The target is the HTH OST-type domain of Tudor domain-containing protein 7 from the dog, Canis lupus familiaris.

Target sequence: EADLVSKMLRAVLQSHKNGIALPRLQGEYRSLTGDWIPFKQLGYPTLEAYLRSVPAVVRIETSRSGEITCYAMA

Starting nanobody, numbered sequentially along the chain: ELQLVESGGGLVQAGGSLTVSCAASGDTSRILLMGWSRQAPGKERELVAEIFRWGFIIYADTVKGRFTISRDNAKNTLYLQMNSLKPEDTAMYYCAAIIRSRSRRFVEHWGQGTQVTVSG

Predicted complex (target, then binder):
């Protein structure tokens, strides 16, 4: 369910203190948890849309060049 | 089916130490995390500590520095070492595990609990 996905996401992000670039997030998540972030099954059209729906879990930073990095929320 | 059995609870004086254990049996290969939660009478169950399959550990703020979670993979046993115990640590302590089922759903498993009573 959505609560367990967000728990896993928080732990993955907390394991990467320097953040995870958005293109690398699914790979890192799968490497640790054994499966992909299931954002379509959760009702979101894109990974970014899902991440923006859980601001208590993830903080997203966008650089001036448009690069997106994800961090754990405290 | 996964089964979790806690042990090691008891009565201990404030300032003392106690270790509780959780033996896992059955299909332990799909465990993603294990952890301890506790519930005092009349209160909500609260997370105490969790350990993920890659070794990442989370503690509740109220136990940081006093409690240590660890896992013995050869024995499929989870431990919680509790030091500097306080009366407010008195609770039923539950072992829990999250697994990924064959249908790719998350499933929570809970033990029956072990009572820890801290007198002081």
């Amino acid at each position: 369910e959505a609560d367990l996905v967000s728990k896993m996401l928080r732990a993955v992000l907390q394991s990467h203190k320097n953040g995870i670039a958005l293109p690398r997030l699914q790979g890192e998540y799968r490497s640790l948890t054994g499966d992909w972030i299931p954002f379509k099954q959760l009702g979101y059209p894109t990974l970014e849309a899902y991440l923006r729906s859980v601001p208590a879990v993830v903080r997203i930073e966008t650089s001036r060049s448009g690069e997106i990095t994800c961090y754990a929320m405290a | 089916e996964l089964q979790l059995v806690e042990s090691g609870g008891g009565l201990v004086q404030a300032g003392g130490s106690l270790t509780v254990s959780c033996a896992a049996s059955g299909d332990t290969s799909r465990i993603l995390l294990m952890g301890w939660s506790r519930q005092a009478p009349g209160k909500e169950r609260e997370l105490v500590a969790e350990i993920f399959r890659w070794g990442f550990i989370i503690y509740a703020d109220t136990v940081k520095g006093r409690f240590t979670i660890s896992r013995d993979n050869a024995k499929n046993t989870l431990y919680l070492q509790m030091n500097s115990l306080k009366p407010e640590d008195t609770a039923m302590y539950y072992c829990a595990a999250i697994i990924r089922s064959r249908s790719r759903r998350f499933v929570e498993h809970w033990g029956q609990g072990t009572q820890v009573t801290v007198s002081g």

Every structure and outcome described here is a computer prediction, not a laboratory measurement.

## Mutant 1: positions 54 and 56

Two edits go into the binder's CDR2 loop: Trp54 to Asn and Phe56 to Leu. Trp54 lies against target Met8, Ala11, Val12, Leu32 and Thr33 and hydrogen-bonds to Ser15. Phe56 covers target Ala11, Gln14 and Ser15.

The modelled interface holds about level, so the starting design remains the current lead. Asn54 keeps the Ser15 bond but otherwise touches only target Leu32, while Leu56 reaches Ala11 and Gln14. Binder Leu33 settles against target Lys7 and Met8, which may help offset the lost rings.

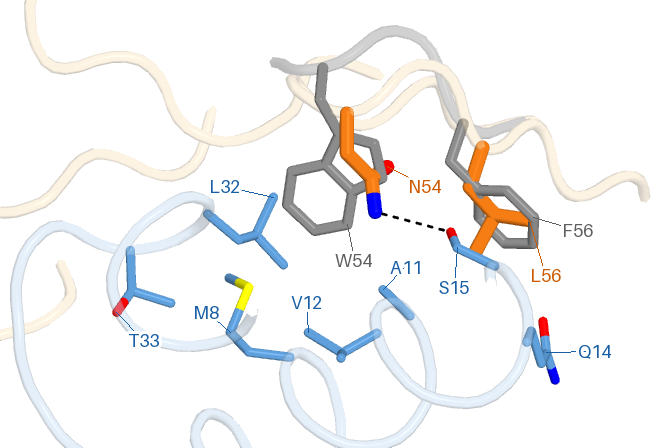
Trp54 to Asn and Phe56 to Leu, with old side chains in gray, new ones in orange and target residues, including Ala11, Ser15 and Leu32, in blue. Throughout, dashed lines are the polar contacts of just the one model drawn; the description keeps to bonds found in a majority of the models.

## Mutant 2: positions 33 and 53

This mutant combines Leu33 to Tyr in CDR1 with Arg53 to Gln in CDR2. Leu33 only grazes target Lys7 and Met8. Arg53 hydrogen-bonds to the backbone of target Leu32 and rests on Thr33.

The pair is expected to hurt badly and is dropped. The binder can no longer be placed on the target with confidence, leaving no contacts to interpret and no way to divide the blame.

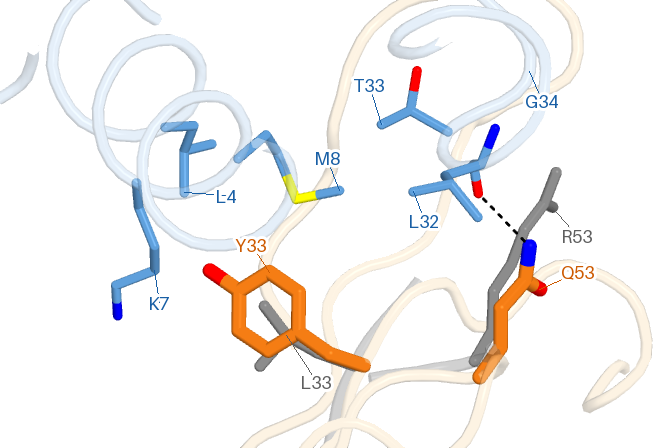
Leu33 to Tyr and Arg53 to Gln, with target Lys7, Met8, Leu32 and Thr33.

## Mutant 3: position 54

Trp54 to Arg puts a flexible, positively charged chain where a broad ring meets target Met8, Ala11, Val12, Ser15, Leu32 and Thr33.

The modelled interface deteriorates sharply, and Trp54 stays. No reliable binding position emerges. A plausible reason is that this largely nonpolar patch offers little compensation for pulling a charge out of water.

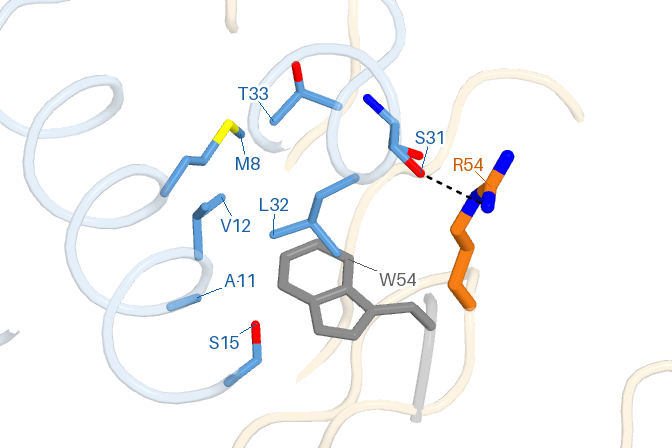
Trp54 to Arg, with target Ala11, Val12, Ser15 and Leu32.

## Mutant 4: positions 32 and 56

Two binder side chains shrink: Leu32 to Val in CDR1, and Phe56 to Leu. The old leucine touches target Met8, and the phenylalanine spans target Ala11, Gln14 and Ser15.

The modelled interface improves, and both edits enter the current lead. Val32 still meets Met8, while Leu56 keeps only Ala11. Binder Leu33 now reaches target Lys7 and Met8, and binder Ile98 reaches Lys7, though binder Phe52 and Trp54 leave Met8. Smaller side chains may let the loops seat more comfortably, but neither edit can be credited alone.

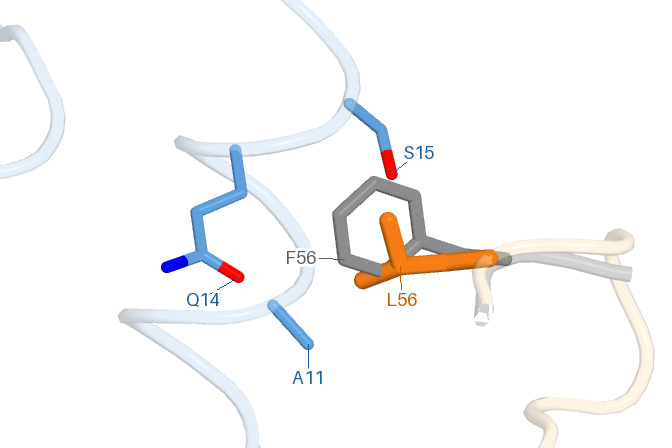
Phe56 to Leu beside target Ala11, Gln14 and Ser15.

## Mutant 5: position 33

Leu33 to Tyr now comes by itself. In the current lead, this leucine rests on target Lys7 and Met8, neighbours in a helix.

The edit is expected to help and is carried forward. Tyr33 lies against Lys7, and binder Phe52 gains contact with both Lys7 and Met8. A flat ring probably suits the lysine's long hydrocarbon stem. Mutant 2's result therefore seems to reflect Gln53 or the different surrounding residues, since tyrosine can fit here.

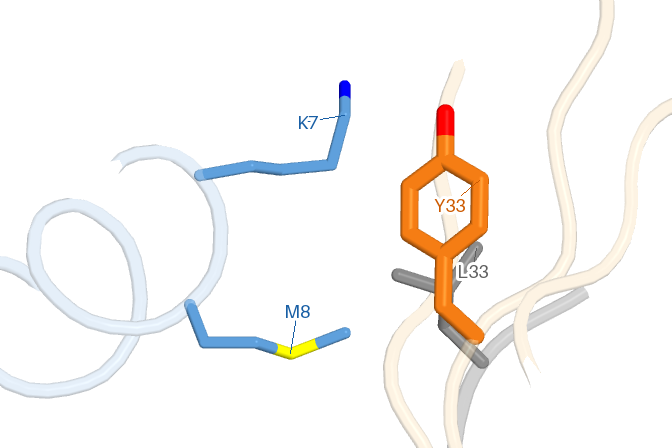
Leu33 to Tyr beside target Lys7 and Met8.

## Mutant 6: positions 32 and 106

Val32 to Phe adds bulk beside target Met8. In CDR3, Phe106 to Tyr adds a hydroxyl to a ring that sits on target Leu4 and Met8.

Together they make the modelled interface deteriorate severely, and neither is kept. Phe32 shifts to target Thr33. Tyr106 touches target Leu4, Val5 and Met8 and hydrogen-bonds to Tyr29 and, through its backbone, Glu1. However, binder Arg53 loses its bond to the backbone of target Leu32. The extra bulk may disturb the overall fit despite the new bonds.

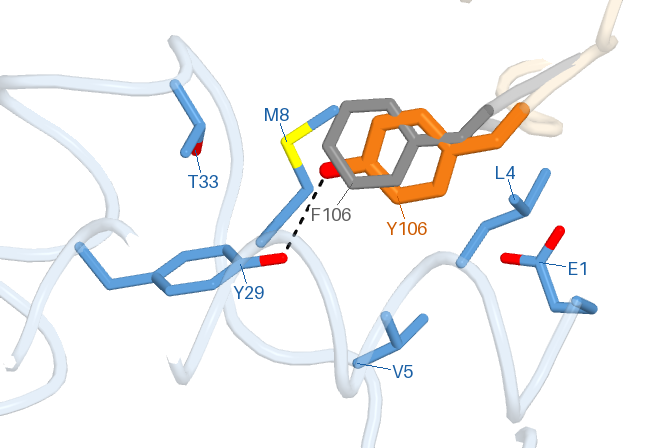
Phe106 to Tyr among target Glu1, Leu4, Val5, Met8 and Tyr29.

## Mutant 7: positions 32 and 100

Val32 to Gln makes the residue facing target Met8 polar. Arg100 to Tyr replaces a CDR3 side chain lying on Gly34, in a target loop.

The modelled interface is about as good as before, and the current lead stands. Gln32 only skims the target, while Tyr100 touches and hydrogen-bonds to target Asp35. Binder Arg105 gains a salt bridge to target Glu1, but binder Arg104 stops packing against Asp35. The gains and losses may simply cancel.

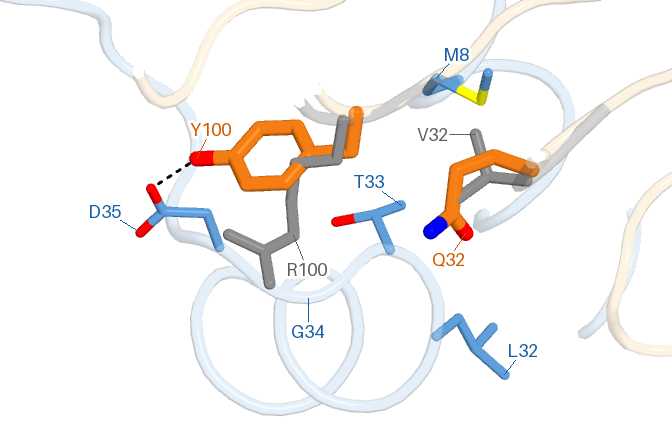
Val32 to Gln and Arg100 to Tyr, with target Met8, Gly34 and Asp35.

## Mutant 8: position 52

Phe52 to Tyr gives a hydroxyl to the CDR2 ring that covers target Lys7, Met8 and Ala11.

This is expected to make little difference, so Phe52 remains. Tyr52 holds Met8 and Ala11 but releases Lys7. Elsewhere, binder Arg105 meets target Glu1 and binder Phe106 meets target Thr33. Either ring appears able to cover this stretch of helix.

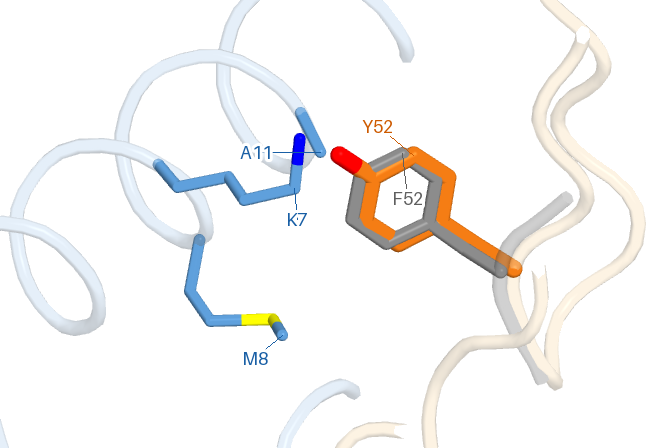
Phe52 to Tyr against target Lys7, Met8 and Ala11.

## Mutant 9: position 108

Glu108 to Gln removes a negative charge from a CDR3 residue touching target Leu4, with almost no change in shape.

The modelled interface improves slightly, enough for Gln108 to join the current lead. It touches the same leucine, so the contacts do not explain the gain. A neutral amide may be easier to accommodate beside a nonpolar side chain.

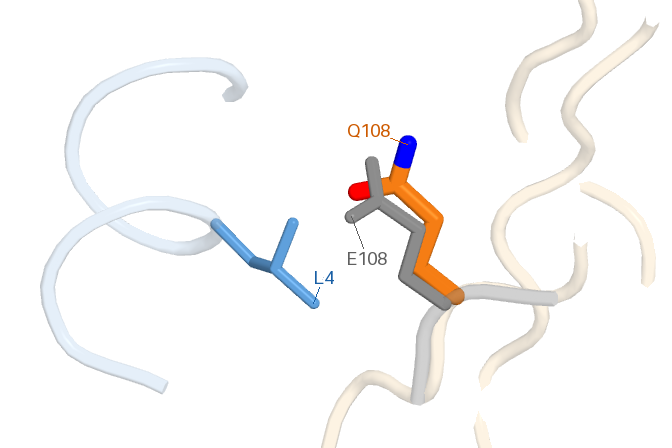
Glu108 to Gln next to target Leu4.

## Mutant 10: positions 104 and 106

Arg104 to Glu reverses a charge that forms a salt bridge with target Asp35 but also lies near the positive target Arg30. Phe106 to Ile replaces the ring on target Leu4 and Met8 with a branched chain.

These edits are expected to hurt a great deal and are discarded. Glu104 hardly reaches Asp35, and Ile106 contacts target Leu4 and Val5 but misses Met8. Binder Val32 and Ile98 lose Met8 too. Both the broken salt bridge and the rearrangement around the methionine could contribute.

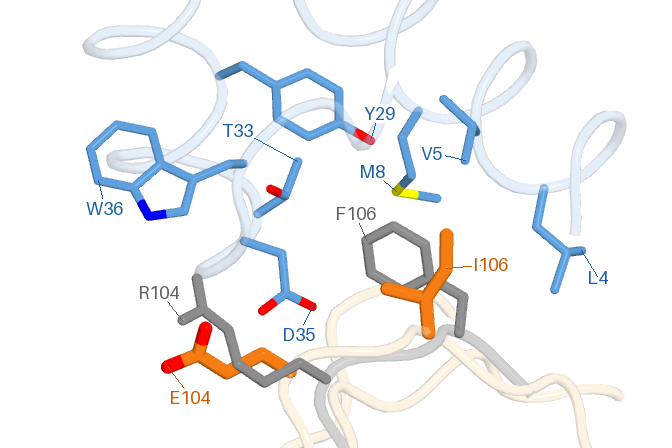
Arg104 to Glu and Phe106 to Ile, with target Leu4, Val5, Met8 and Asp35.

## Mutant 11: position 106

Phe106 to Leu, on its own, keeps the side chain facing target Leu4 and Met8 hydrophobic while removing its ring.

The modelled interface deteriorates steeply, so Phe106 is retained. Leu106 touches target Leu4 and Val5 and makes a backbone hydrogen bond to Glu1, but misses Met8 as isoleucine does. Over in CDR2, Trp54 loses target Ala11 and Ser15. Phenylalanine's particular size and shape seem to help position the whole binder.

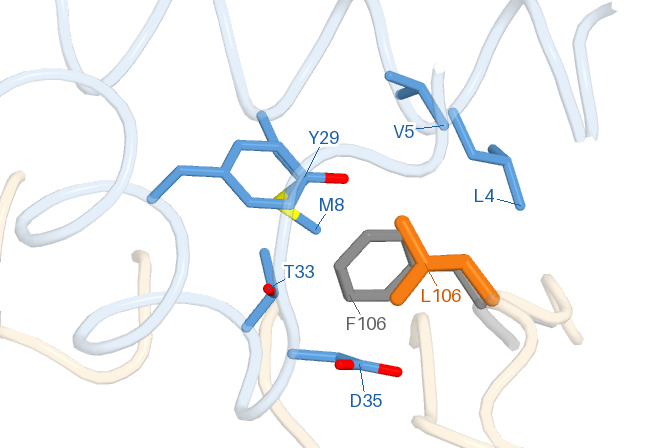
Phe106 to Leu near target Leu4, Val5 and Met8.

## Mutant 12: positions 28 and 100

Thr28 to Val alters a CDR1 residue with no consistent target contact. Arg100 to Leu replaces a residue that lies on target Gly34 and hydrogen-bonds to its backbone.

With this pair the modelled interface improves, making it the current lead. Val28 still has no stable contact, while Leu100 lies across target Gly34 and Asp35. Binder Arg53 adds a bond to the backbone of target Thr33, and Phe106 adds target Val5. A compact leucine may fit the target loop more neatly, although an indirect contribution from Val28 cannot be excluded.

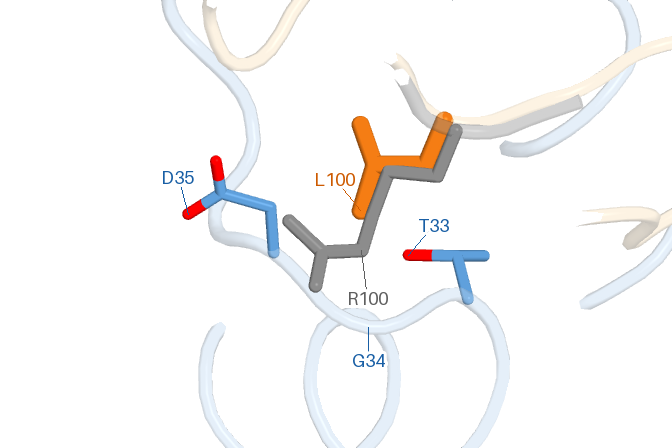
Arg100 to Leu beside target Thr33, Gly34 and Asp35.

## Mutant 13: positions 54 and 100

The edits are Trp54 to Arg and Leu100 to Arg. Trp54 currently touches target Ala11, Val12, Leu32 and Thr33 and bonds to Ser15, while Leu100 covers target Gly34 and Asp35.

The combination is expected to hurt severely and is set aside. Arg100 forms a salt bridge with Asp35, but Arg54 abandons the tryptophan's patch to hydrogen-bond with target Ser31. Given mutant 3, Arg54 is the likelier cause.

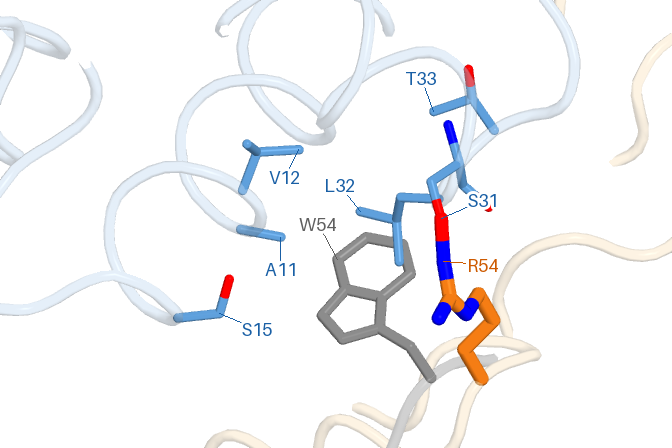
Trp54 to Arg, with target Ala11, Ser15, Ser31 and Leu32.

## Mutant 14: positions 33 and 53

Tyr33 to Ser removes the ring lying on target Lys7. Arg53 to Tyr replaces the residue that hydrogen-bonds to the target backbone at Leu32 and Thr33.

The modelled interface deteriorates, leaving the current lead in place. Ser33 merely brushes target Met8, Tyr53 finds no lasting partner, and binder Phe52 loses Lys7. Serine is probably too short to cover the lysine, and tyrosine lacks arginine's multiple hydrogen-bond donors. Either could account for the decline.

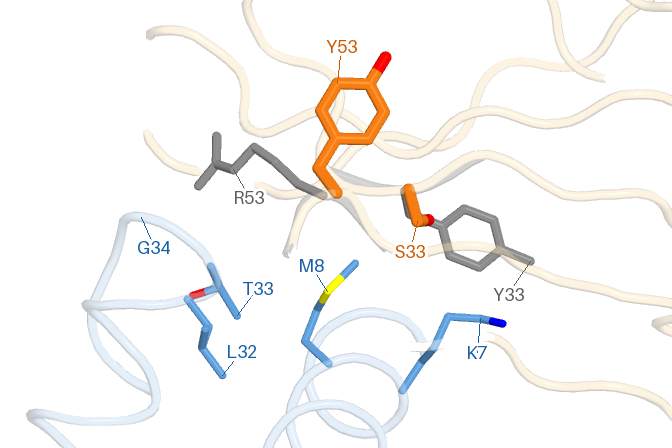
Tyr33 to Ser and Arg53 to Tyr, with target Lys7, Met8, Leu32 and Thr33.

## Mutant 15: positions 54 and 105

Trp54 to Asn is paired with Arg105 to Pro. The tryptophan spans the target patch from Ala11 and Val12 across to Leu32 and Thr33, while Arg105 scarcely meets target Glu1.

Here the modelled interface deteriorates greatly, and both edits are dropped. Asn54 retains only target Ser15 and Leu32, Pro105 rests on Glu1, and binder Arg53 loses its Thr33 bond. Asparagine is tolerated in mutant 1, so its cost may depend on the surrounding residues, or proline may distort CDR3.

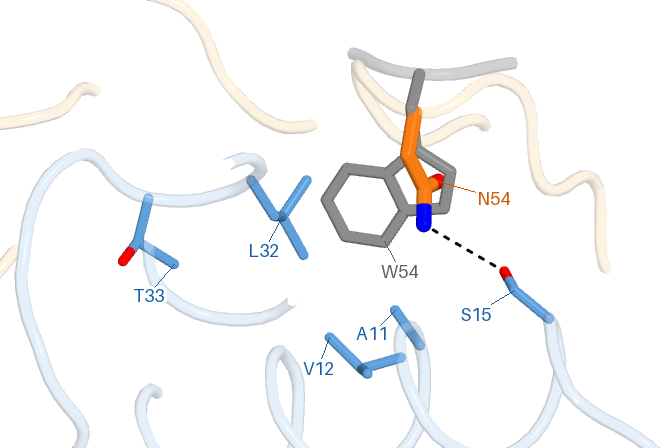
Trp54 to Asn among target Ala11, Val12, Ser15, Leu32 and Thr33.

## Mutant 16: position 108

Gln108 to Tyr swaps the amide touching target Leu4 for an aromatic ring.

The edit is expected neither to help nor to hurt appreciably, and Gln108 stays. Tyr108 touches the same leucine. Binder Phe106 trades target Val5 for Thr33, and Phe52 loses target Lys7. This position seems to have room for a larger neutral residue without benefiting from it.

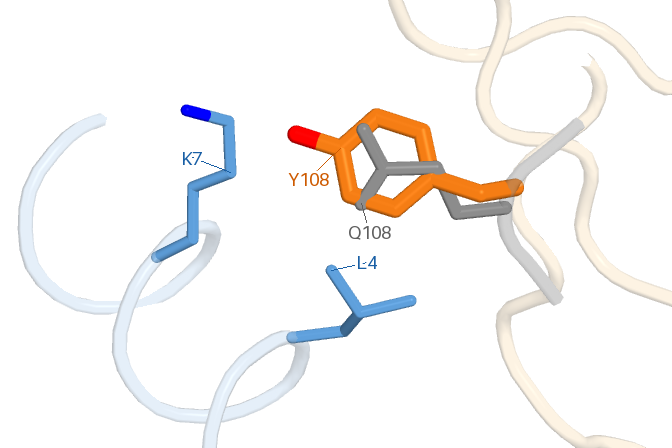
Gln108 to Tyr near target Leu4 and Lys7.

## Mutant 17: positions 100 and 106

Leu100 to Arg comes with Phe106 to Leu. Leu100 sits on target Gly34 and Asp35. Phe106 covers target Leu4, Val5 and Met8, and its backbone bonds to Glu1.

The modelled interface deteriorates heavily, and the current lead is unchanged. Arg100 touches Gly34 and bonds to the backbone of target Thr33. Leu106 keeps only Leu4 and Val5, and binder Trp54 again loses target Ala11 and Ser15. The echo of mutant 11 points to the missing ring.

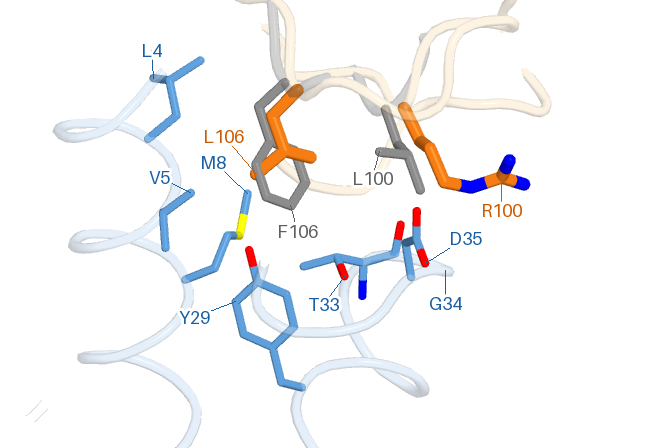
Leu100 to Arg and Phe106 to Leu, with target Leu4, Val5, Met8, Gly34 and Asp35.

## Mutant 18: position 54

Trp54 to Met substitutes a flexible nonpolar chain for the ring that touches target Ala11, Val12, Leu32 and Thr33 and bonds to Ser15.

This single edit is expected to hurt greatly and is not kept. Met54 makes only glancing contact with target Ser31. Binder Phe52 and Leu56 move onto target Leu32, and Arg53 loses its bond there. Hydrophobicity alone appears insufficient, as methionine has neither tryptophan's broad face nor its hydrogen-bond donor.

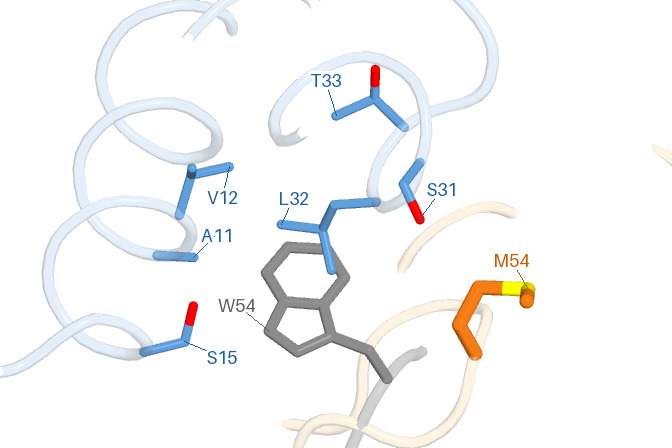
Trp54 to Met, with target Ala11, Val12, Ser15, Ser31 and Leu32.

## Mutant 19: positions 33 and 54

Tyr33 to Leu and Trp54 to Asn replace two aromatics. The first lies on target Lys7, and the second on target Ala11, Val12, Leu32 and Thr33, with a bond to Ser15.

The modelled interface deteriorates sharply, so neither edit is adopted. Leu33 touches target Lys7 and Met8, and Asn54 keeps just Ser15 and Leu32. Binder Phe52 slides from Lys7 and Met8 toward target Leu32. Mutant 1 carries both Leu33 and Asn54 without harm, which suggests that the rings matter more in the current lead's particular fit.

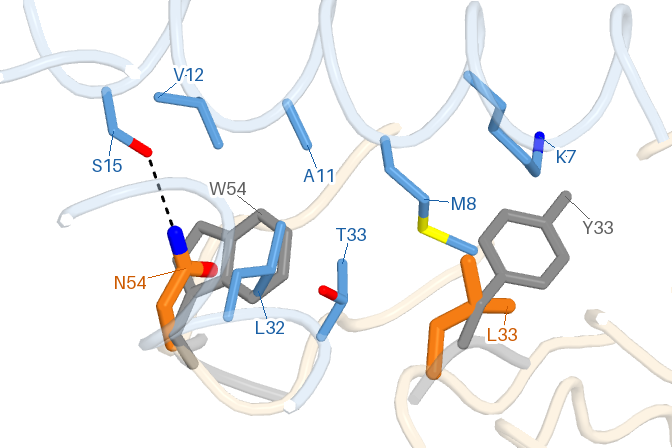
Tyr33 to Leu and Trp54 to Asn, with target Lys7, Met8, Ser15 and Leu32.

## What the target wants

The best design overall is mutant 12. It carries Thr28 to Val, Leu32 to Val, Leu33 to Tyr, Phe56 to Leu, Arg100 to Leu and Glu108 to Gln. Its modelled interface improves greatly on the start and is predicted with confidence.

Final sequence: ELQLVESGGGLVQAGGSLTVSCAASGDVSRIVYMGWSRQAPGKERELVAEIFRWGLIIYADTVKGRFTISRDNAKNTLYLQMNSLKPEDTAMYYCAAIILSRSRRFVQHWGQGTQVTVSG

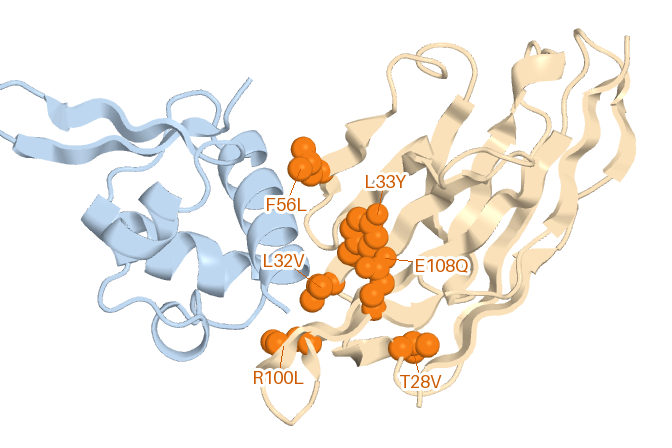
The final complex, with the target in pale blue, the binder in pale orange and side chains that differ from the start as orange spheres.

The predictions favor two aromatic anchors on the target's helices. Binder Trp54 covers target Ala11, Val12, Leu32 and Thr33 while bonding to Ser15, and binder Phe106 covers target Leu4, Val5 and Met8. Around target Lys7, the favored design places Tyr33, Ile98, an aromatic ring at 52 and a salt bridge from Glu50. It also keeps Arg53 for bonds to the target backbone and Arg104 opposite target Asp35.

Modest nonpolar side chains are favored at binder positions 32, 56 and 100, although that evidence comes from paired edits. A neutral residue at 108 has a slight edge.

The predictions argue against arginine or methionine at 54 and leucine at 106. Less certainly, because these edits come in pairs, they also discourage asparagine at 54 in the final design, isoleucine or tyrosine at 106, a bulky ring at 32, serine at 33, replacing Arg53 and reversing the charge at 104.